# Substitutions in a nanobody against a Gadus pathogenesis-related protein

The starting design was a nanobody (VHH) modelled against Golgi-associated plant pathogenesis-related protein 1-like from Gadus, where it sat across a helix and a neighbouring strand. All structures and outcomes here were computed rather than measured, and real binding may differ.

Target sequence: MADESFQQEFLTTHNIYRQMHQSPPLKMSTDLNKSAQSWADHLLDSGIMQHSGSGVGENLYCMSSSAPINLTGKEAVESWYEEVKDYDYNRPGFKGNTGHFTQVVWKETTEVGVGLATDGKRVFVVAQYRPAGNVNVAAYFERNVLPQV

Starting nanobody: EVQLVESGGGVVQPGGSLRLSCAASGFTISDYRMYWYRQAAGIERELIAYISSFGFTFYVDSVKGRFTISRDNSENTMYLQMNSLRAEDTGLYYCARGRPRIGPFVISAEGMDHWGQGTLVTVSS

Backbone model:
């Protein structure tokens, strides 16, 4: 379960990267936290990385090892943001290898929620976003995913 | 052809230090997330640390503050500086390259597309 320290780090890391891309800061949403947590619990039980299909934007992250894992709130966000290196601003649109980044910085998204489920060796992080980003129309990507400043 | 070659393992007393190297060829190391794993006798490989293409680092709790991952892009080499070594650090240390991502973000040993041969670290009192 994501505690307050995890949630604060998660939100702060998003808003640092969003500022670099001229996007307004996100706010945490209590109902998105609840739904993201419910889905994270489901992923841990099933062991299958699958989107919830709930109609919100969604980023998923899993880490596993035979040794215990203690994840901080920024690690998933930094991993998602790393996809910025592959994004082509001259060919805006959704791609599977940049879709996590574009959701993190999506300008029109205003709220985020996060869930964390773990058995100590596997960690699942679910982020849910409202309004959803990654509407696959070039004009939407152009105005919502701006270059770094 | 992609190759990863670890070196720098050896025998050291508790409290000692070692620096492991992972020389990469056939690709540019800074384009990939790079990982260190270790395998102690009788257990599966365990994640130790990674460095992202942007230079962000992650460490499991058991090595935080003692180990430092880094890379030298001009030498195409990743490093693991290991300080304050303990008996439980004994094992075979592997470097690995993360598979190019398609779909959900997953960090696991199965998500690596290339592994080195490993270099043995023995910490004995």
């Amino acid at each position: 379960m994501a505690d307050e320290s995890f949630q604060q780090e998660f939100l702060t890391t998003h808003n640092i990267y969003r500022q670099m891309h001229q996007s307004p800061p996100l706010k945490m949403s209590t109902d998105l936290n609840k739904s993201a947590q419910s889905w994270a619990d489901h992923l841990l039980d099933s062991g299958i990385m699958q989107h919830s299909g709930s109609g919100v934007g969604e980023n998923l992250y899993c880490m596993s090892s035979s040794a215990p894992i203690n994840l901080t709130g920024k690690e998933a966000v930094e991993s998602w943001y790393e996809e910025v290196k592959d994004y082509d601003y001259n060919r805006p649109g959704f791609k599977g290898n940049t879709g996590h980044f574009t959701q993190v910085v999506w300008k029109e998204t205003t709220e985020v929620g996060v869930g964390l489920a773990t058995d100590g060796k596997r960690v699942f992080v679910v982020a849910q976003y409202r309004p959803a980003g990654n509407v696959n129309v070039a004009a939407y990507f152009e105005r919502n995913v701006l270059p770094q400043v | 052809e992609v190759q990863l070659v670890e070196s720098g393992g050896g025998v050291v007393q508790p409290g000692g230090s070692l620096r492991l190297s992972c020389a990469a060829s056939g690709f540019t190391i800074s384009d990939y997330r790079m990982y260190w794993y270790r395998q102690a006798a009788g257990i599966e490989r365990e994640l130790i640390a990674y460095i992202s293409s942007f230079g962000f680092t992650f460490y499991v709790d058991s090595v935080k503050g003692r180990f430092t991952i880094s890379r030298d892009n001009s030498e195409n080499t990743m490093y693991l500086q290991m300080n304050s070594l303990r008996a439980e650090d004994t094992g075979l240390y592997y470097c690995a390259r993360g598979r190019p991502r398609i779909g959900p973000f997953v960090i696991s040993a199965e998500g690596m597309d290339h592994w080195g041969q490993g270099t043995l670290v023995t910490v004995s009192s």

Numbering is sequential along each chain and follows no antibody scheme. In CDR3, Phe105 and Ile107 paired their backbones with the target strand at Cys62 and Ser64. Arg33 of CDR1 reached Ser79 and Glu82 on the target helix, and CDR2 lay along the same helix. Framework residues met the target loop around Ser65 to Asn70. Each variant was made from the best design so far, called the parent sequence.

## F54L and I107V

Versus the parent sequence, the F54L/I107V variant was predicted to be much the stronger binder. In CDR2, Phe54 had rested against target Tyr81 and Val84, whereas Leu54 lay against Tyr81 and Glu82. Binder Val107 kept the isoleucine's backbone pairing and its contacts with target Tyr61 and Met63. Smaller hydrophobic side chains may have seated more easily, but neither substitution was tested alone. Both were carried forward.

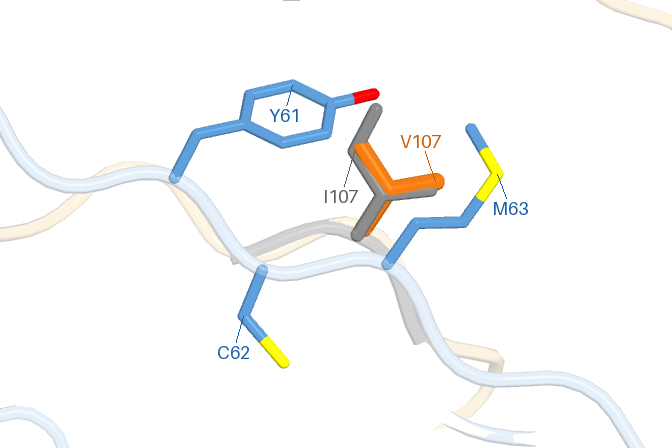
I107V beside target Tyr61, Cys62 and Met63, with the old side chain in gray, the new one in orange and target residues in blue. Dashes in these pictures mark polar contacts in a single prediction; the text counts only contacts that most of the models share.

## Y50A, S53T and V107Y

In the Y50A/S53T/V107Y variant, predicted recognition of the target was far poorer. The nanobody could not be placed reliably, so no new contacts could be read. In the parent, binder Tyr50 had only grazed the target, Ser53 had hydrogen-bonded to target Glu82, and Val107 had paired with the strand. A bulky tyrosine might have crowded that pairing, though the CDR2 substitutions could also have been responsible.

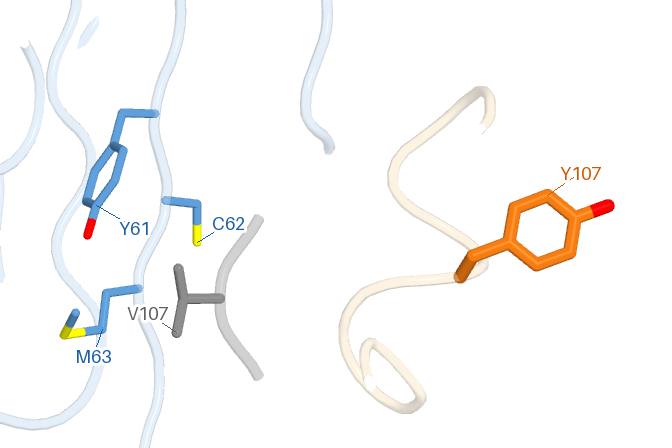
V107Y, with the variant laid onto the earlier design's pose, beside target Tyr61, Cys62 and Met63.

## R33A

Per the model, R33A probably lowered affinity for the target sharply. Binder Arg33 had made a hydrogen bond to target Ser79 and a salt bridge with Glu82. Alanine can supply neither, and no dependable pose emerged. This single substitution suggested that the long, positive side chain anchored the nanobody to the acidic helix.

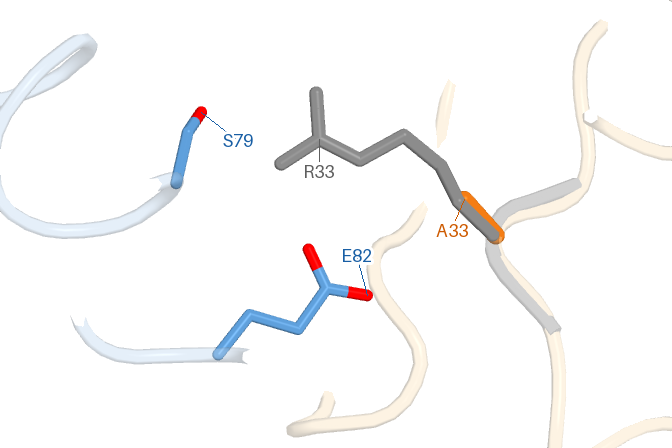
R33A, with the variant laid onto the earlier design's pose, beside target Ser79 and Glu82.

## R33I, Y50S and S52G

In the R33I/Y50S/S52G variant, modelled recognition was much poorer than in the parent sequence. Binder Ile33 lay against target Gly53 and Gly55, away from the arginine's helix partners. Binder Gly52 skimmed that same stretch, where the serine had met target Glu82, and binder Ser50 found no consistent partner. Losing the arginine could have been enough to explain the shift.

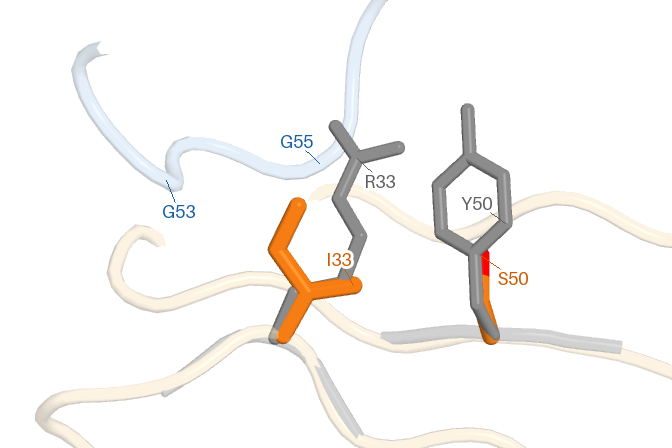
R33I and Y50S, with the old binder laid onto the new pose, near target Gly53 and Gly55.

## G103T

Relative to the parent sequence, G103T was predicted to bind worse. Gly103 in CDR3 had shared a backbone hydrogen bond with target Gly96. Threonine also bonded to that backbone and reached target His100, but binder Ile102 lost its contact with Gly96. Glycine may have allowed a loop shape that a branched residue strained.

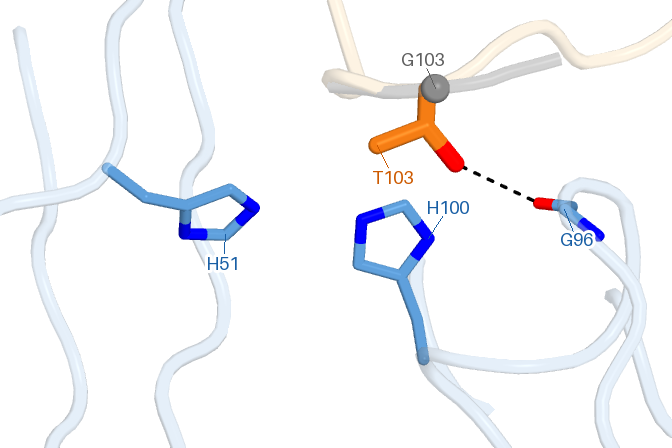
G103T with target His51, Gly96 and His100.

## S52T and F105L

The S52T/F105L variant was expected to be a weaker binder than the parent sequence. Both positions kept their partners: binder Thr52 met target Glu82, and binder Leu105 met target Tyr61, Ser79 and Trp80 while pairing with Cys62. Nearby, however, binder Ile102 and Gly103 let go of target Gly96, and binder Ser53 sat less closely against Glu82. The cost may have come from these indirect shifts.

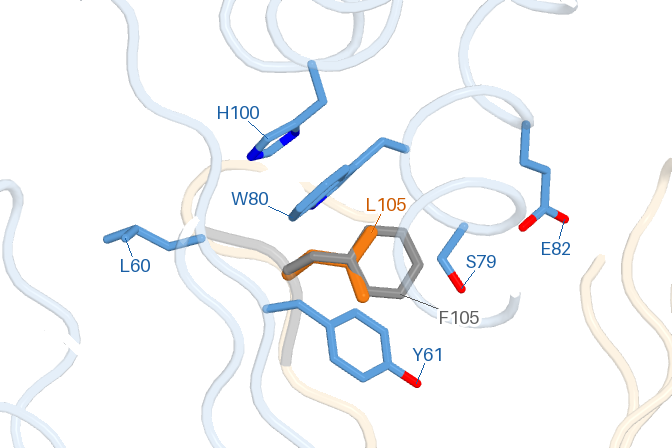
F105L among target Leu60, Tyr61, Ser79, Trp80, Glu82 and His100.

## S52G, I102Y and G111A

In the S52G/I102Y/G111A variant, computed recognition of the target was better. Binder Tyr102 extended the isoleucine's contact with target Gly96 to include Asn97. In CDR2, Gly52 only brushed target Glu82, and Ser53 lost a hydrogen bond to it, while Phe56 moved against it. Binder position 111 had no stable contact before or after. The broader ring or the extra room in CDR2 may have helped, but their effects could not be separated. All three substitutions were carried forward.

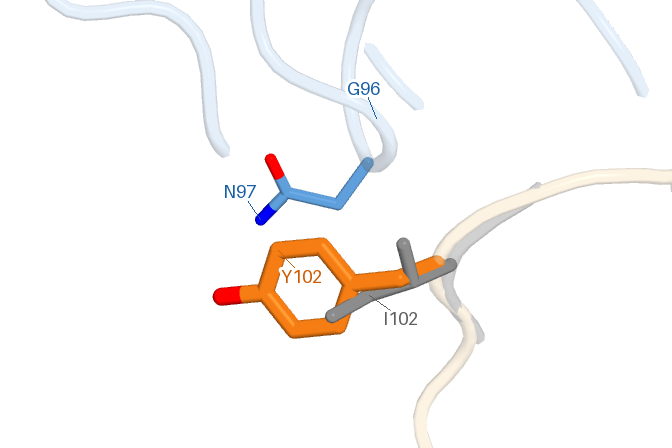
I102Y beside target Gly96 and Asn97.

## R101Y, F105L and V106F

Per the model, R101Y, F105L and V106F together probably reduced affinity greatly. Binder Tyr101, like the parent's arginine, made only glancing contact. Binder Leu105 kept its backbone pairing but lost target Trp80, and binder Phe106 lay against target Cys62 where valine had met Met49. Reshaping adjacent hydrophobic residues may have spoiled the fit of CDR3 along the strand.

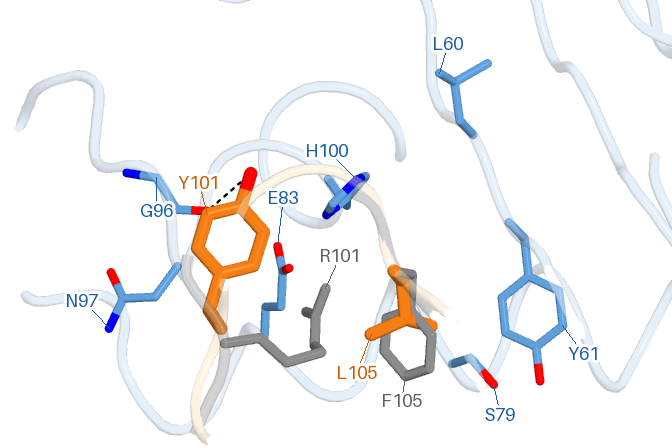
F105L and R101Y with target Leu60, Tyr61, Ser79, Glu83, Gly96, Asn97 and His100.

## G52M and S53V

In the G52M/S53V variant, predicted recognition fell far below that of the parent sequence. Binder Met52 pressed against target Glu78, Ser79 and Glu82, where glycine had hardly reached the helix. Binder Val53 kept the serine's contact with target Lys85 and added Glu82. Yet framework Leu47 lost its backbone hydrogen bond to target Ser65. Nonpolar bulk against this charged helix may have displaced the nanobody despite the added contacts.

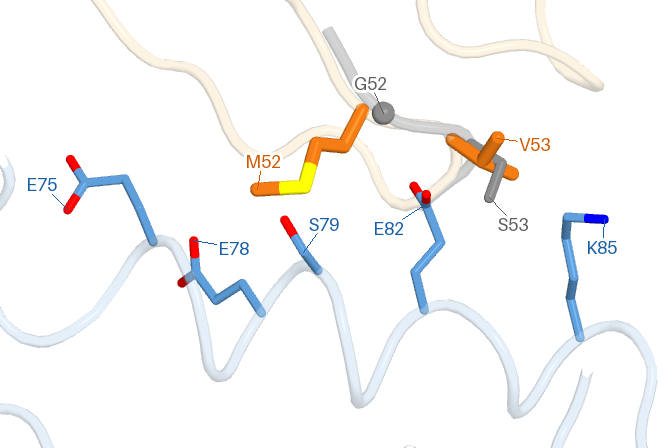
S53V and G52M beside target Glu75, Glu78, Ser79, Glu82 and Lys85.

## R33A, Y102G and V107I

Relative to the parent sequence, R33A/Y102G/V107I was predicted to bind far worse, and the pose changed. Binder Ala33 left the helix for target Gly53, and binder Gly102 lost the tyrosine's contacts with target Gly96 and Asn97. Binder Ile107 paired with target Asn134 and Asn136 instead of the usual strand. Isoleucine had fitted that strand in the starting design, so the missing arginine was a likelier cause.

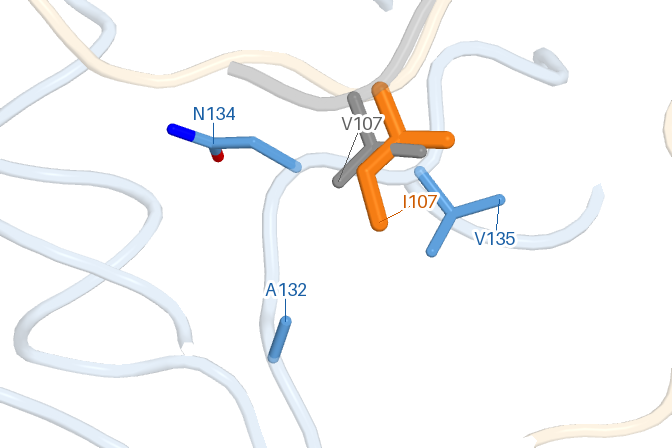
V107I, with the old binder laid onto the new pose, near target Ala132, Asn134 and Val135.

## S53D, G103R and F105L

Versus the parent sequence, the S53D/G103R/F105L variant was modelled as much the weaker binder. Binder Asp53 stayed against target Lys85 but brought a negative charge close to Glu82. Binder Arg103 reached target Glu58, Phe94 and His100, where glycine had made only faint contact, and binder Leu105 kept the phenylalanine's partners. Charge repulsion and loss of the flexible glycine were both plausible causes.

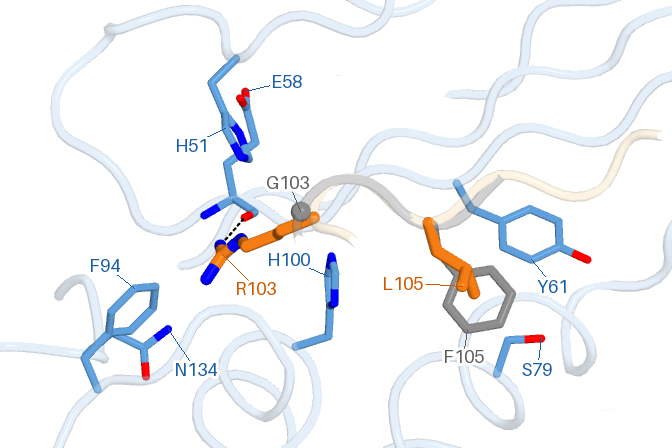
F105L and G103R with target His51, Glu58, Tyr61, Ser79, Phe94, His100 and Asn134.

## G52Y, F56E and R101K

In the G52Y/F56E/R101K variant, computed recognition was far poorer, and the complex had no trustworthy arrangement. Binder Phe56 had lain against target Glu78 and Glu82, so a glutamate there would probably have been repelled. Tyrosine in place of binder Gly52 may also have crowded the helix. R101K preserved the charge of a residue that had only skimmed target Asn97, which made it a less likely cause.

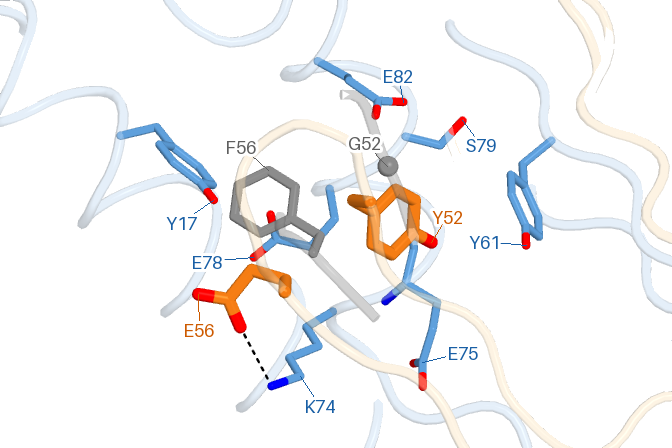
F56E and G52Y with target Tyr17, Tyr61, Lys74, Glu75, Glu78, Ser79 and Glu82.

## F105Y

Per the model, F105Y probably left affinity about unchanged. Binder Tyr105 still paired with target Cys62 and touched Tyr61, but exchanged Ser79 and Trp80 for Met49 and His100. Binder Pro104 moved from target Met49 to Ser79 and Glu82. The loop seemed to accommodate the hydroxyl by trading contacts, and the parent kept phenylalanine.

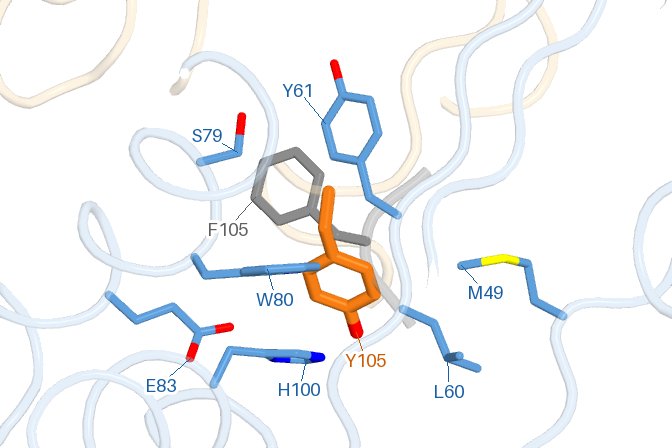
F105Y among target Met49, Leu60, Tyr61, Ser79, Trp80, Glu83 and His100.

## V106A

In the V106A variant, predicted recognition was poorer than in the parent sequence. Binder Val106 had leaned on target Met49, whereas alanine only grazed Cys62. The neighbouring binder Phe105 also lost target Trp80. Valine's branched side chain probably supplied hydrophobic contact and helped to position this part of CDR3.

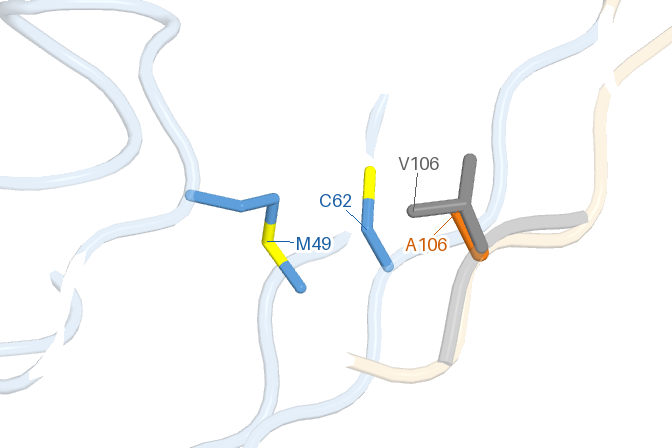
V106A beside target Met49 and Cys62.

## Y50R

Relative to the parent sequence, Y50R was expected to bind about the same. Tyr50 in CDR2 had made only light contact with the strand and helix, while arginine formed salt bridges with target Glu75 and Glu82. The cost of stripping water from those charges may have offset their attraction. The substitution was not kept.

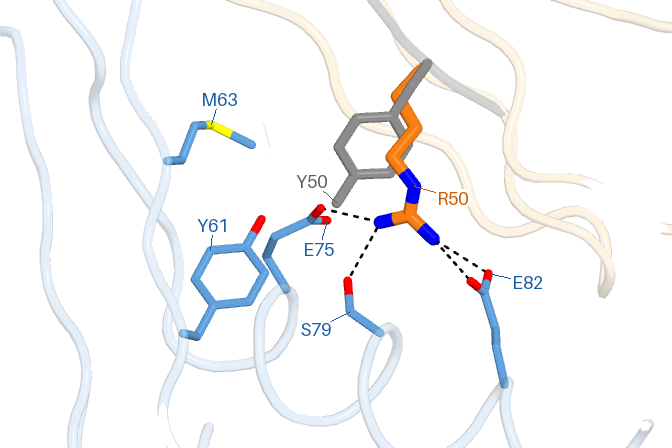
Y50R with target Tyr61, Met63, Glu75, Ser79 and Glu82.

## F56R and F58W

The F56R/F58W variant was predicted to be about as good a binder as the parent sequence. Binder Arg56 only brushed target Tyr17 and Glu78, giving up the phenylalanine's closer fit against Glu78 and Glu82. Binder Trp58 retained target Met63 and Glu75 but lost Leu71. The contacts did not explain why these losses were tolerated, and neither substitution was carried forward.

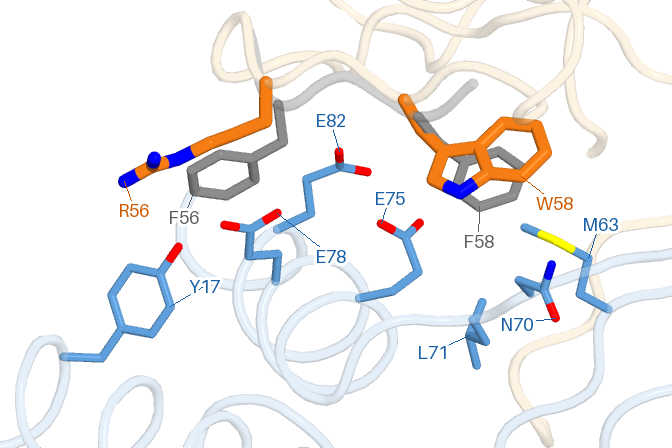
F58W and F56R with target Tyr17, Met63, Asn70, Leu71, Glu75, Glu78 and Glu82.

## R99D

In the R99D variant, modelled recognition of the target was better. Neither residue at this CDR3 position made lasting contact with the target. Elsewhere, binder Pro104 moved from target Met49 to Ser79 and Glu82, and binder Ser53 settled against Glu82. Binder Phe56 and Tyr102 lost target Glu82 and Asn97, respectively. No direct contact explained the gain, though the charge reversal may have reshaped the loop. R99D joined the parent sequence.

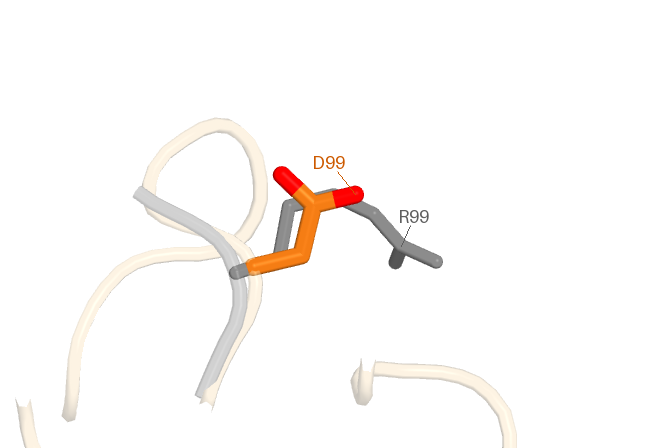
R99D, with no target residue close enough to be drawn.

## F105I

Per the model, F105I probably made little difference to affinity. In this parent, binder Phe105 lay against target Met49, Tyr61 and His100. Isoleucine met Trp80 and His100 and preserved the backbone bond to Cys62. An aromatic ring therefore seemed dispensable here, although the parent sequence stayed as it was.

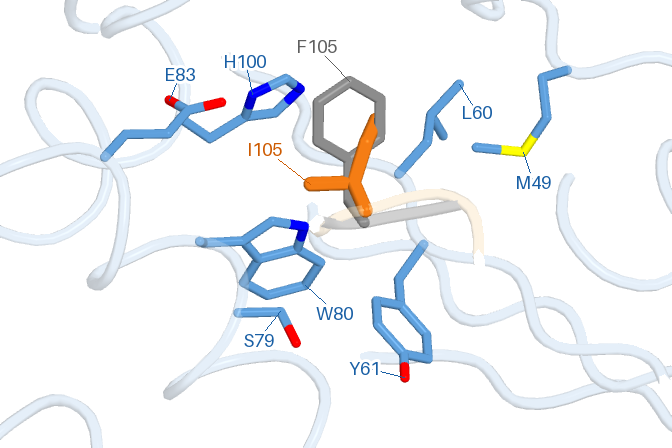
F105I among target Met49, Leu60, Tyr61, Ser79, Trp80, Glu83 and His100.

## The resulting design

The best design was the R99D variant, which also carried S52G, F54L, I102Y, I107V and G111A. It was predicted to bind far better than the starting design, and its interface was modelled with confidence.

Final sequence: EVQLVESGGGVVQPGGSLRLSCAASGFTISDYRMYWYRQAAGIERELIAYIGSLGFTFYVDSVKGRFTISRDNSENTMYLQMNSLRAEDTGLYYCARGDPRYGPFVVSAEAMDHWGQGTLVTVSS

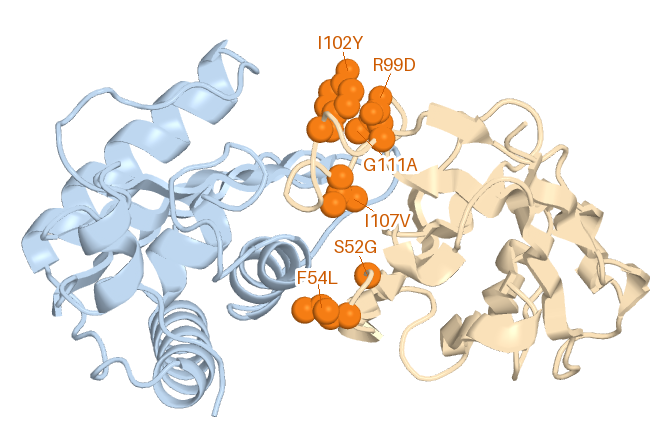
The whole final complex, with the target in pale blue, the binder in pale orange and side chains that differ from the start as orange spheres.

## What this target wants from a binder

At the helix, the predictions favored arginine at binder position 33, bonded to target Ser79 and Glu82. Every variant without it fared far worse. In CDR2 they favored small residues at 52 and 53 and leucine at 54, although that evidence came from combined substitutions. Binder Phe56 and Phe58 covered the adjoining surface and tolerated joint replacement by arginine and tryptophan.

At the strand, the predictions favored CDR3 backbone pairing with target Cys62 and Ser64, supported by hydrophobic side chains. Binder position 105 accepted phenylalanine, tyrosine or isoleucine; leucine appeared only in poorer variants, but never alone. The best design had valine at 106 and 107 and glycine at 103, and it benefited from aspartate at 99, outside the contact surface.

The predictions argued against shrinking binder Val106 or replacing Gly103. Less directly, they argued against large side chains at binder positions 52, 106 and 107, and against acidic residues at 53 or 56, which faced the target's glutamates. Extra salt bridges from binder position 50 brought no predicted gain.